Substitutions in a minibinder directed at a response regulatory domain

The binder covered a largely helical surface, with adjoining loops, on a response regulatory domain-containing protein from Pseudomonadota. This surface combined a patch of aliphatic side chains with acidic residues, arginines and a proline-containing segment from near the end of the chain.

Target sequence: MQQDSAAQVLYVEDDRINIVLMEEVFRRLPGWELICAETGAEAMALLHEGLRPDLLLIDMNLPDTNGMDLFARLQADPRLAGLRCAALSADDDRRQVDAALAAGFSDYWIKPIAVPRFAAQLQASLALQTA

Starting binder sequence, 90 residues: PSLGERLKRRWIRALERILMEALKEYRKNNPKAADVLEKTLKRLIRILGGYEFNERFKSSVRSALRFMMAIMDEGVSNEKLERLYREVAQ

This is the structural model for those sequences.
């Protein structure tokens, strides 16, 4: 059992601007680790090599796939199916939000992020997982 | 330089001008935090310089502006977005 309150997040995002912004979010989360993958394929490679993050934060639009398809691939692999995944998207269509949550995403967060609020949202999301 | 490259440079210069003015004010009461944000801004500018000028580039600029203003002064983020649009239209 972990003694520290540290958490590891795998952020799947192809826009390097958004990666820099997320790094700034994590500056406000001491002890949390951010690992970035720029494509769905890179994310899968890291997971197949043994990475087991506390949360996958998935941009729903990626250059090689979309977040729903990436999530389906994770669910199809028994070693990865239990990983917690949250969606990050500019699309606030209720049908899209509901579909993602029904598929099993733990959260659906709308871009653009607000730095202090998003750090708290991440902490709250992982606290619910451990409860 | 191509039209797209000239427009890209205009957007980047506007972003930098707006955020550097905000950083100048922010630094008065937050000198160490302003130093960190200025380094972040310079990194963002460098990355944006490598992008193609398109709707994704514009979205990334807007995200950077909103994000940085949310840290420094959330209450004026929409005003700064309107200023961005005015400066890039000139």
């Amino acid at each position: 059992m972990q003694q520290d309150s540290a958490a590891q997040v795998l952020y799947v995002e192809d826009d390097r601007i958004n990666i820099v912004l997320m790094e700034e979010v994590f500056r406000r989360l001491p002890g949390w680790e951010l690992i970035c993958a720029e494509t769905g394929a890179e994310a899968m490679a890291l997971l197949h090599e043994g990475l087991r993050p506390d949360l996958l934060l998935i941009d729903m639009n990626l250059p090689d796939t979309n977040g729903m398809d990436l999530f389906a691939r994770l669910q199809a692999d028994p070693r990865l199916a239990g990983l917690r995944c949250a969606a990050l998207s500019a699309d606030d269509d209720r049908r899209q939000v509901d579909a993602a949550l029904a598929a099993g995403f733990s959260d659906y967060w709308i871009k653009p992020i607000a730095v202090p609020r998003f750090a708290a949202q991440l902490q709250a999301s992982l606290a619910l997982q451990t409860a | 330089p191509s039209l797209g490259e000239r427009l890209k440079r205009r957007w980047i210069r506007a972003l930098e001008r707006i955020l550097m003015e905000a950083l100048k004010e922010y630094r008065k009461n937050n000198p160490k935090a302003a130093d960190v944000l200025e380094k972040t801004l310079k990194r963002l500018i460098r990355i944006l310089g490598g992008y193609e000028f398109n709707e994704r580039f514009k979205s990334s600029v807007r995200s950077a502006l909103r994000f940085m203003m949310a840290i420094m002064d959330e209450g004026v983020s929409n005003e700064k977005l309107e200023r961005l649009y005015r400066e890039v239209a000139q």

In the starting complex, binder helix 2 lay along target Ile17, Val20, Leu21, Glu23, Glu24 and Arg27. Helix 3 extended from target Asp14 and Asp15 towards Pro112, Ile113 and Val115. All structures and effects on binding described here were computed, and none was measured. Each step was compared with the baseline, meaning the best design up to that point.

Step 1. Ser63→Asn, in binder helix 3, was predicted to leave binding about the same. The serine had only grazed target Asn18 and Leu21, whereas the longer asparagine formed a hydrogen bond to Asn18. That bond may have done little more than replace bonds to water. The starting design remained the baseline.

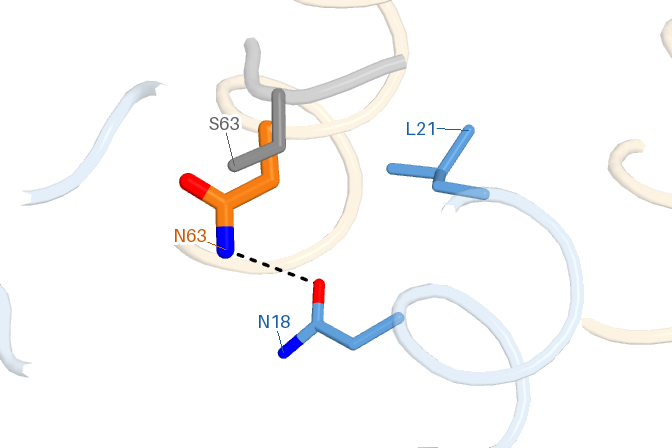
Binder Ser63→Asn is shown beside target Asn18 and Leu21, with the old side chain in gray, the new one in orange and target residues in blue. Dashes in these pictures mark polar contacts in a single prediction; the text follows the consensus of the predictions, so the two can differ.

Step 2. The helix 2 substitution Arg43→Ala was expected to hurt binding. Arginine had rested against target Val20 and formed a salt bridge with Glu23, and alanine kept no lasting contact. The site probably suited arginine because its aliphatic stem could cover a nonpolar neighbour while its charged tip reached the carboxylate. Arg43 was retained.

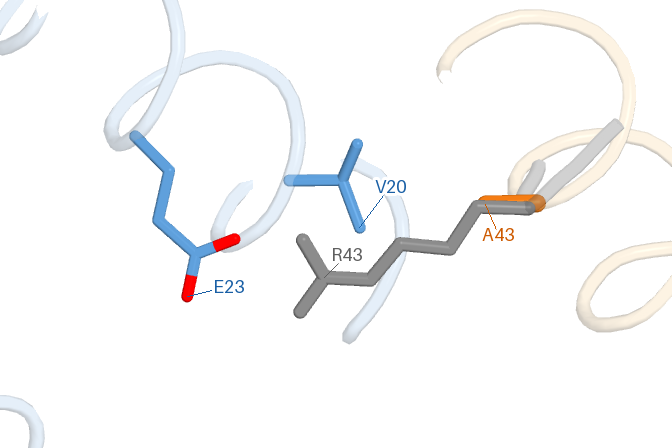
Binder Arg43→Ala is shown with target Val20 and Glu23.

Step 3. Ala33→Asp in helix 2 and Phe67→Val in helix 3 were together predicted to boost binding. Alanine had made no persistent contact, but Asp33 formed a salt bridge with target Arg28, despite lying near the similarly charged Glu24. Phe67 had touched target Leu21, Glu24, Val25, Ile113 and Val115, of which valine kept only Leu21. Meanwhile, binder Leu37 and Ile71 gained contact with target Glu24, and binder Met68 with Leu21. Removing the ring may have let the helices settle closer, although this step did not separate the two substitutions. Both entered the baseline.

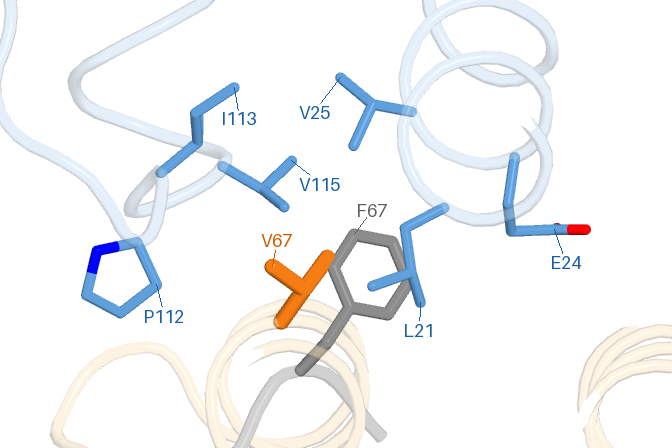
Binder Phe67→Val is shown among target Leu21, Glu24, Val25, Pro112, Ile113 and Val115.

Step 4. Combining Arg43→Ile with Leu44→Ser, both in helix 2, diminished predicted binding. Isoleucine lost the arginine's contacts with target Val20 and Glu23. Serine only skimmed target Ile17, Val20 and Leu21, the hydrophobic patch that leucine had covered. Binder Ser63 gained a hydrogen bond to target Asn18, while binder Tyr51 lost one to the backbone of Arg16. Since losing Arg43 alone had been unfavourable, the cost of the serine could not be determined. Neither substitution was kept.

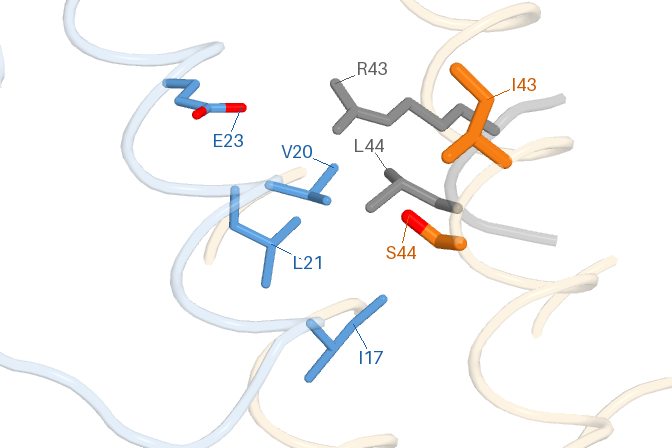
Binder Arg43→Ile and Leu44→Ser are shown with target Ile17, Val20, Leu21 and Glu23.

Step 5. Ala70→Gln, in helix 3, was expected to help. Alanine had scarcely reached target Ile113 and Val115. Glutamine formed a hydrogen bond to the Val115 backbone and lay against Val115 and Pro116, and binder Ala64 also came into contact with target Leu21. The longer side chain apparently spanned a gap and brought its amide to an accessible part of the main chain. Gln70 was carried forward.

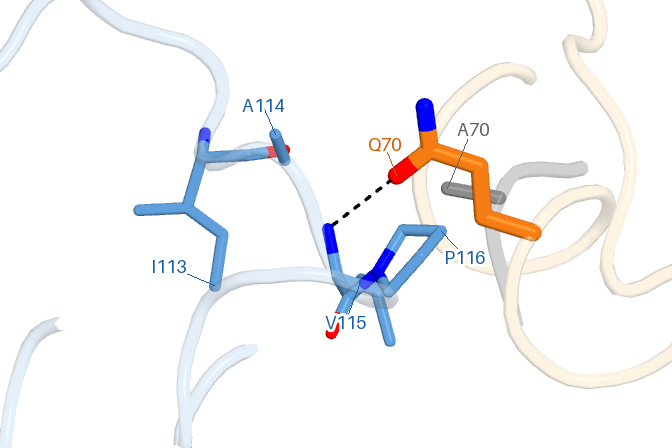
Binder Ala70→Gln is shown next to target Ile113, Ala114, Val115 and Pro116.

Step 6. Arg66→Phe in helix 3, together with Glu74→Pro in the following loop, boosted predicted binding. Phenylalanine lay against target Pro112, as arginine had, and position 74 remained at the fringe of target Pro116. Binder Arg62 gained contact with Pro112, and Gln70 added a hydrogen bond to the target Ile113 backbone and contact with Ala114. Binder Ala64 withdrew from target Leu21. Aromatic rings often stack well on proline, and a proline can stiffen a loop, so either change might have contributed. Both joined the baseline.

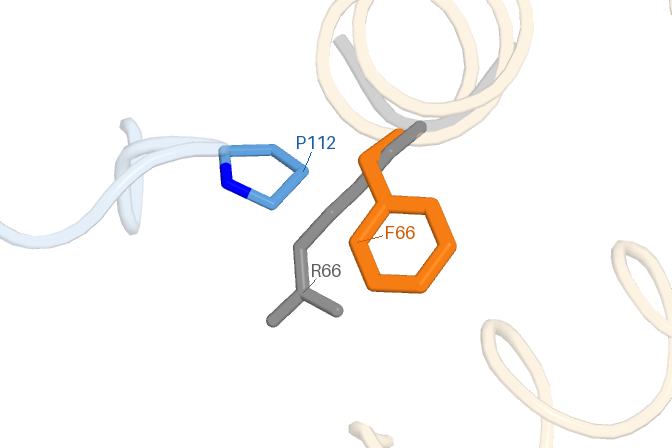
Binder Arg66→Phe is shown with target Pro112.

Step 7. The pairing of Leu41→Ala in helix 2 with Gln70→Lys in helix 3 was predicted to diminish binding. Position 41 had no stable target contact in either form. Lysine still touched target Ala114, but lost the backbone hydrogen bonds to Ile113 and Val115 and placed a positive charge near Arg117. Binder Arg62 and Val67 also parted from target Pro112 and Val115, respectively. Lysine offered the more visible explanation, although removing Leu41 could have disturbed the binder's own fold. The pair was discarded.

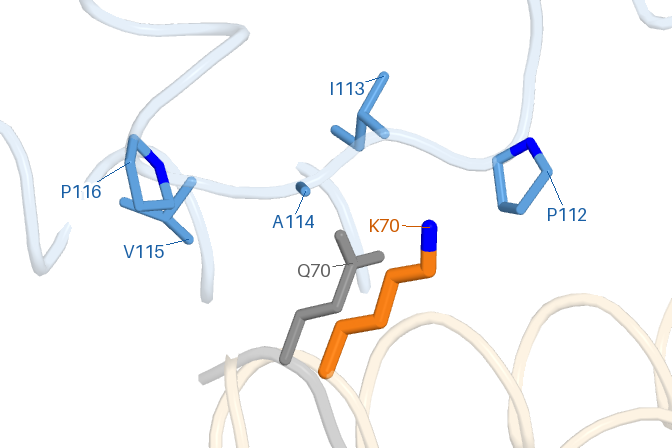
Binder Gln70→Lys is shown along the target segment from Pro112 to Pro116.

Step 8. With Leu44→Val and Leu48→Ser in helix 2, predicted binding was essentially unchanged. Valine kept contact with target Ile17 but gave up Val20 and Leu21, and serine only brushed Ile17, on which Leu48 had rested. Binder Arg56 gained a salt bridge to target Asp15 and binder Ala64 met Leu21, while binder Val36 left target Arg27. The gains may have offset the thinner hydrophobic cover. The baseline kept both leucines.

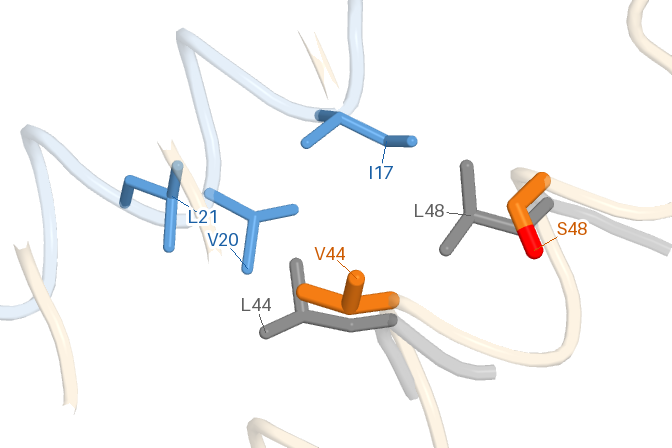
Binder Leu44→Val and Leu48→Ser are shown with target Ile17, Val20 and Leu21.

Step 9. Tyr51→Met, in the loop between helices 2 and 3, and Ser63→Asn in helix 3 were jointly expected neither to help nor to hurt. Tyrosine had hydrogen-bonded to target Asp15 and leaned on Asp15 and Ile17, whereas methionine only glanced off Ile17. Asn63 bonded to target Asn18 and sat more firmly against Pro112 than serine had, and binder Ala64 reached target Leu21. The changes may have cancelled, or each may have mattered little. Neither was adopted.

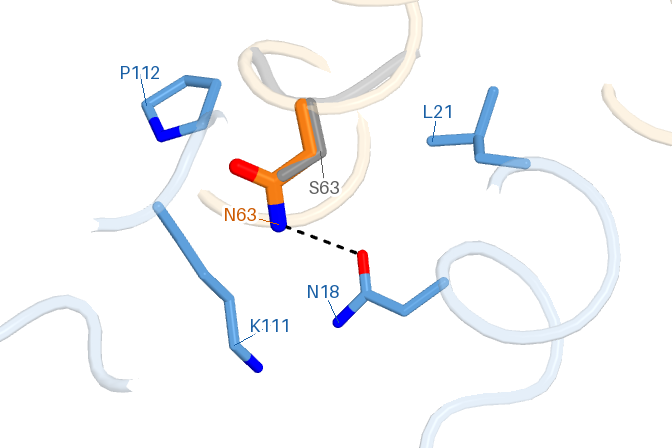
Binder Ser63→Asn is shown with target Asn18, Leu21, Lys111 and Pro112.

Step 10. Asp33→Trp, in helix 2, made no appreciable difference to predicted binding. The salt bridge to target Arg28 gave way to packing of the indole against Arg27 and Arg28. Binder Tyr26 gained a hydrogen bond to Arg28, while Tyr51 stopped packing against target Asp15. An aromatic face and a carboxylate thus seemed comparably acceptable beside these arginines. Asp33 stayed in the baseline.

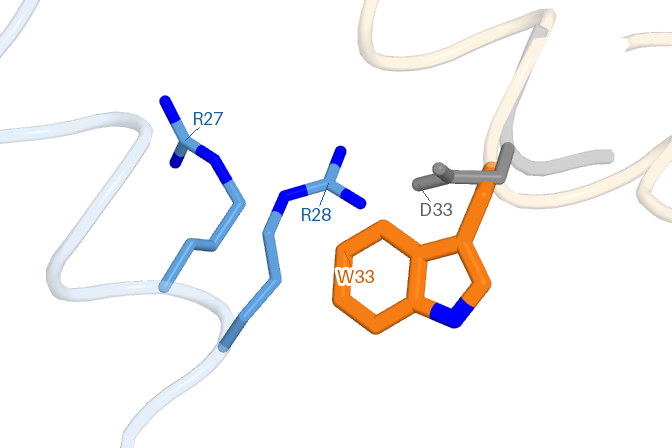
Binder Asp33→Trp is shown beside target Arg27 and Arg28.

Step 11. Ser63→Asn, made alone in helix 3 of the current baseline, was predicted to be neutral. In place of serine's marginal contacts, asparagine again formed a hydrogen bond to target Asn18 and lay against Pro112, and binder Ala64 met target Leu21. As in step 1, an added hydrogen bond brought no evident benefit, which suggested that it had not masked a large cost of losing Tyr51 in step 9. Serine was retained.

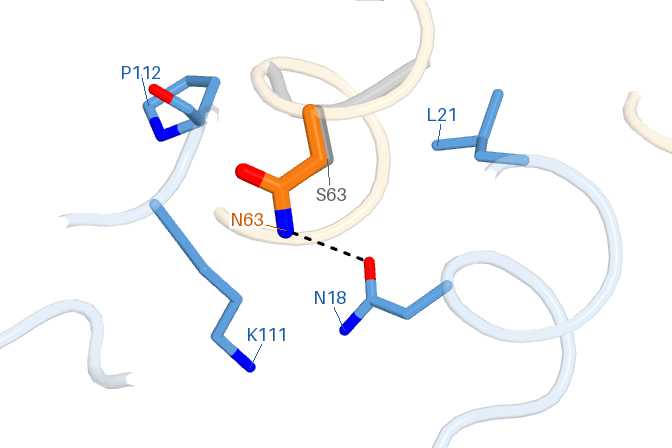
Target Asn18, Leu21, Lys111 and Pro112 are shown around binder Ser63→Asn.

Step 12. Tyr51→Gln in the loop and Met72→Phe in helix 3 left expected binding about level with the baseline. Glutamine lost the tyrosine's hydrogen bond to target Asp15 and made only faint contact with Asp15 and Ile17. Neither residue at position 72 engaged the target consistently. The tyrosine's contacts again appeared dispensable, and the baseline was unchanged.

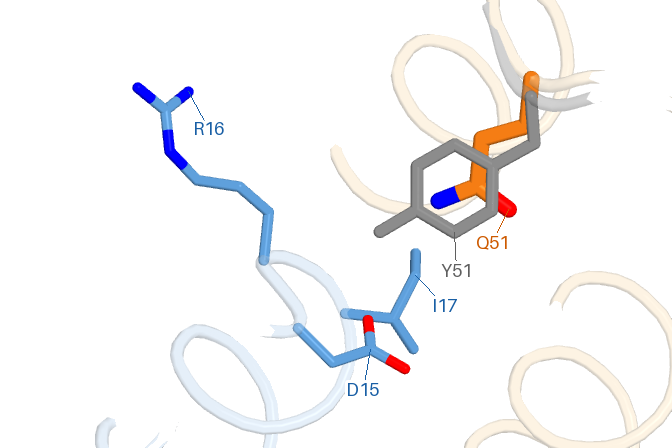
Binder Tyr51→Gln is shown with target Asp15, Arg16 and Ile17.

Step 13. Leu37→Gly in helix 2, combined with Ala64→Ile in helix 3, had little net effect on predicted binding. Glycine gave up the leucine's packing against target Glu24 and Arg28, while isoleucine reached Ile17, which alanine had hardly touched. Binder Arg56 switched its salt bridge from target Asp14 to Asp15, and binder Ile71 gained contact with Val25. Target Asp15 lost its packing with binder Tyr51 and its hydrogen bond from Ser60. Contacts seemed to have been redistributed without overall gain, and the pair was set aside.

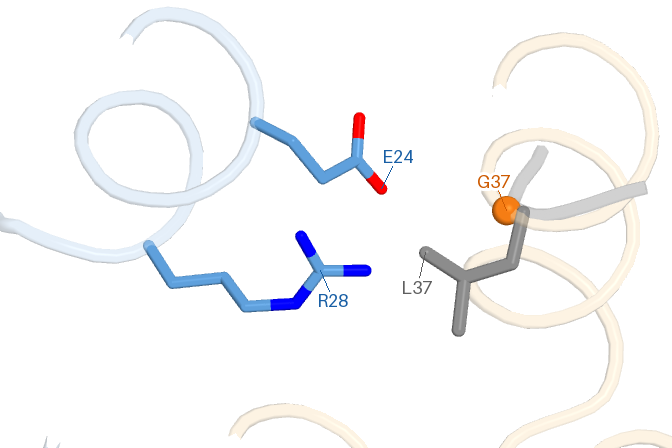
Binder Leu37→Gly is shown with target Glu24 and Arg28.

Step 14. The helix 1 substitution Asn29→Glu was not expected to alter binding. Neither side chain made sustained contact with the target, so the new negative charge was probably too remote to matter. Asn29 was kept.

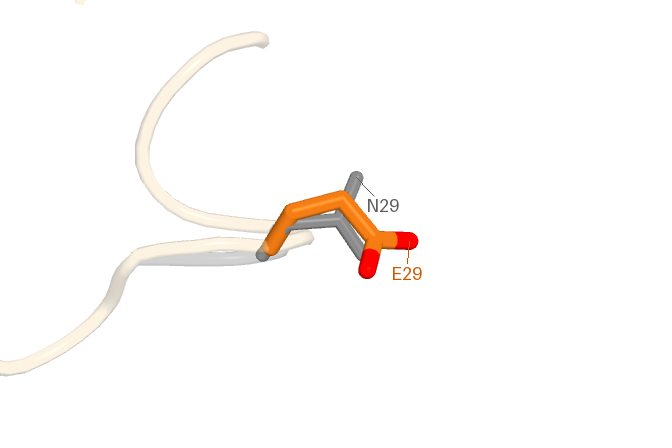
Binder Asn29→Glu is shown, with no target residue near enough to be drawn.

Step 15. Val67→Phe, which restored the starting residue in helix 3, was predicted to diminish binding. The ring kept valine's contacts with target Leu21 and Val115 and added Val25 and Ile113. Binder Ser63 gained a hydrogen bond to target Asn18, but binder Val36 lost contact with Arg27. This single change supported a contribution from valine in step 3. The ring's broader contacts did not themselves explain the penalty, though its bulk may have impaired the fit of the surrounding helices. Val67 remained.

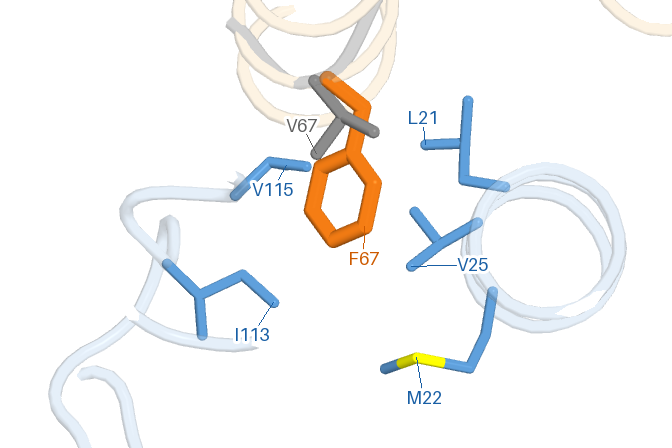
Binder Val67→Phe is shown among target Leu21, Met22, Val25, Ile113 and Val115.

Step 16. Made together in helix 3, Phe66→Tyr and Gln70→Leu were expected to hurt. Tyrosine preserved the contact with target Pro112. Leucine also lay against Pro112, leaving Ala114 and Val115, and its side chain could not hydrogen-bond to the target backbone. As in step 7, binder Arg62 lost target Pro112 and binder Val67 lost Val115, although here Ser63 gained a bond to target Asn18. Loss of the glutamine amide was a plausible cause common to both steps. Neither substitution was carried forward.

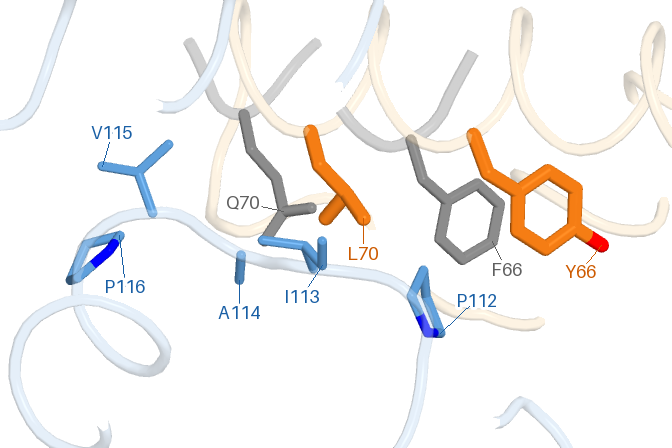
Binder Gln70→Leu and Phe66→Tyr are shown along target Pro112 to Pro116.

Step 17. Tyr26→Arg in helix 1 and Phe66→Tyr in helix 3 gave much the same predicted binding as the baseline. Tyr26 had only approached target Arg28, and arginine now placed a like charge near it. Tyr66 covered target Pro112 as phenylalanine had. Binder Ala64 met target Leu21, and binder Asp33 no longer lay close to Glu24. The apparent tolerance of Tyr66 pointed to Leu70 as the likelier liability in step 16. The baseline stood.

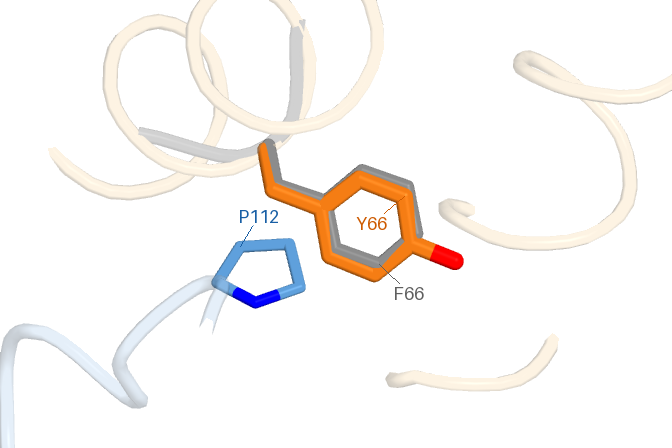
Binder Phe66→Tyr is shown with target Pro112.

The best design overall was the baseline established in step 6, carrying Ala33→Asp, Arg66→Phe, Phe67→Val, Ala70→Gln and Glu74→Pro. It was predicted to bind far better than the starting design, and its interface was modelled with confidence.

Final binder sequence: PSLGERLKRRWIRALERILMEALKEYRKNNPKDADVLEKTLKRLIRILGGYEFNERFKSSVRSALFVMMQIMDPGVSNEKLERLYREVAQ

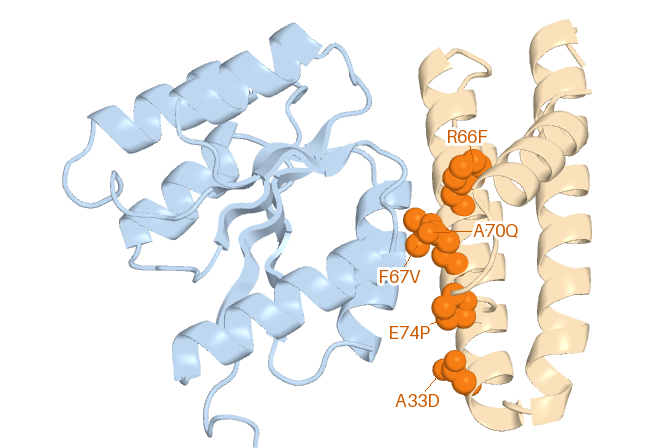
The whole final complex is shown with the target in pale blue, the binder in pale orange and the side chains that differ from the start as orange spheres.

Taken together, the predictions favoured a binder that covered target Ile17, Val20 and Leu21 with nonpolar side chains, here Leu44, Ile47, Leu48, Val67 and Met68, and placed polar partners around them. The clearest preferences were for arginine at binder position 43, paired with target Glu23; compact valine at 67, against target Leu21 and Val115; and glutamine at 70, bonded to the backbone of target Ile113 and Val115. An aromatic ring at binder position 66 over target Pro112, proline at 74 and aspartate at 33 near target Arg28 were favoured only within paired substitutions, and tryptophan served about equally at 33. The hydrogen bonds offered by binder Tyr51 and Asn63 appeared optional, and some trimming of the leucines at 44 and 48 was tolerated. The predictions argued against removing Arg43, placing bulky phenylalanine at 67 and, on the evidence of paired substitutions, exchanging the amide at 70 for a positively charged or purely hydrophobic side chain.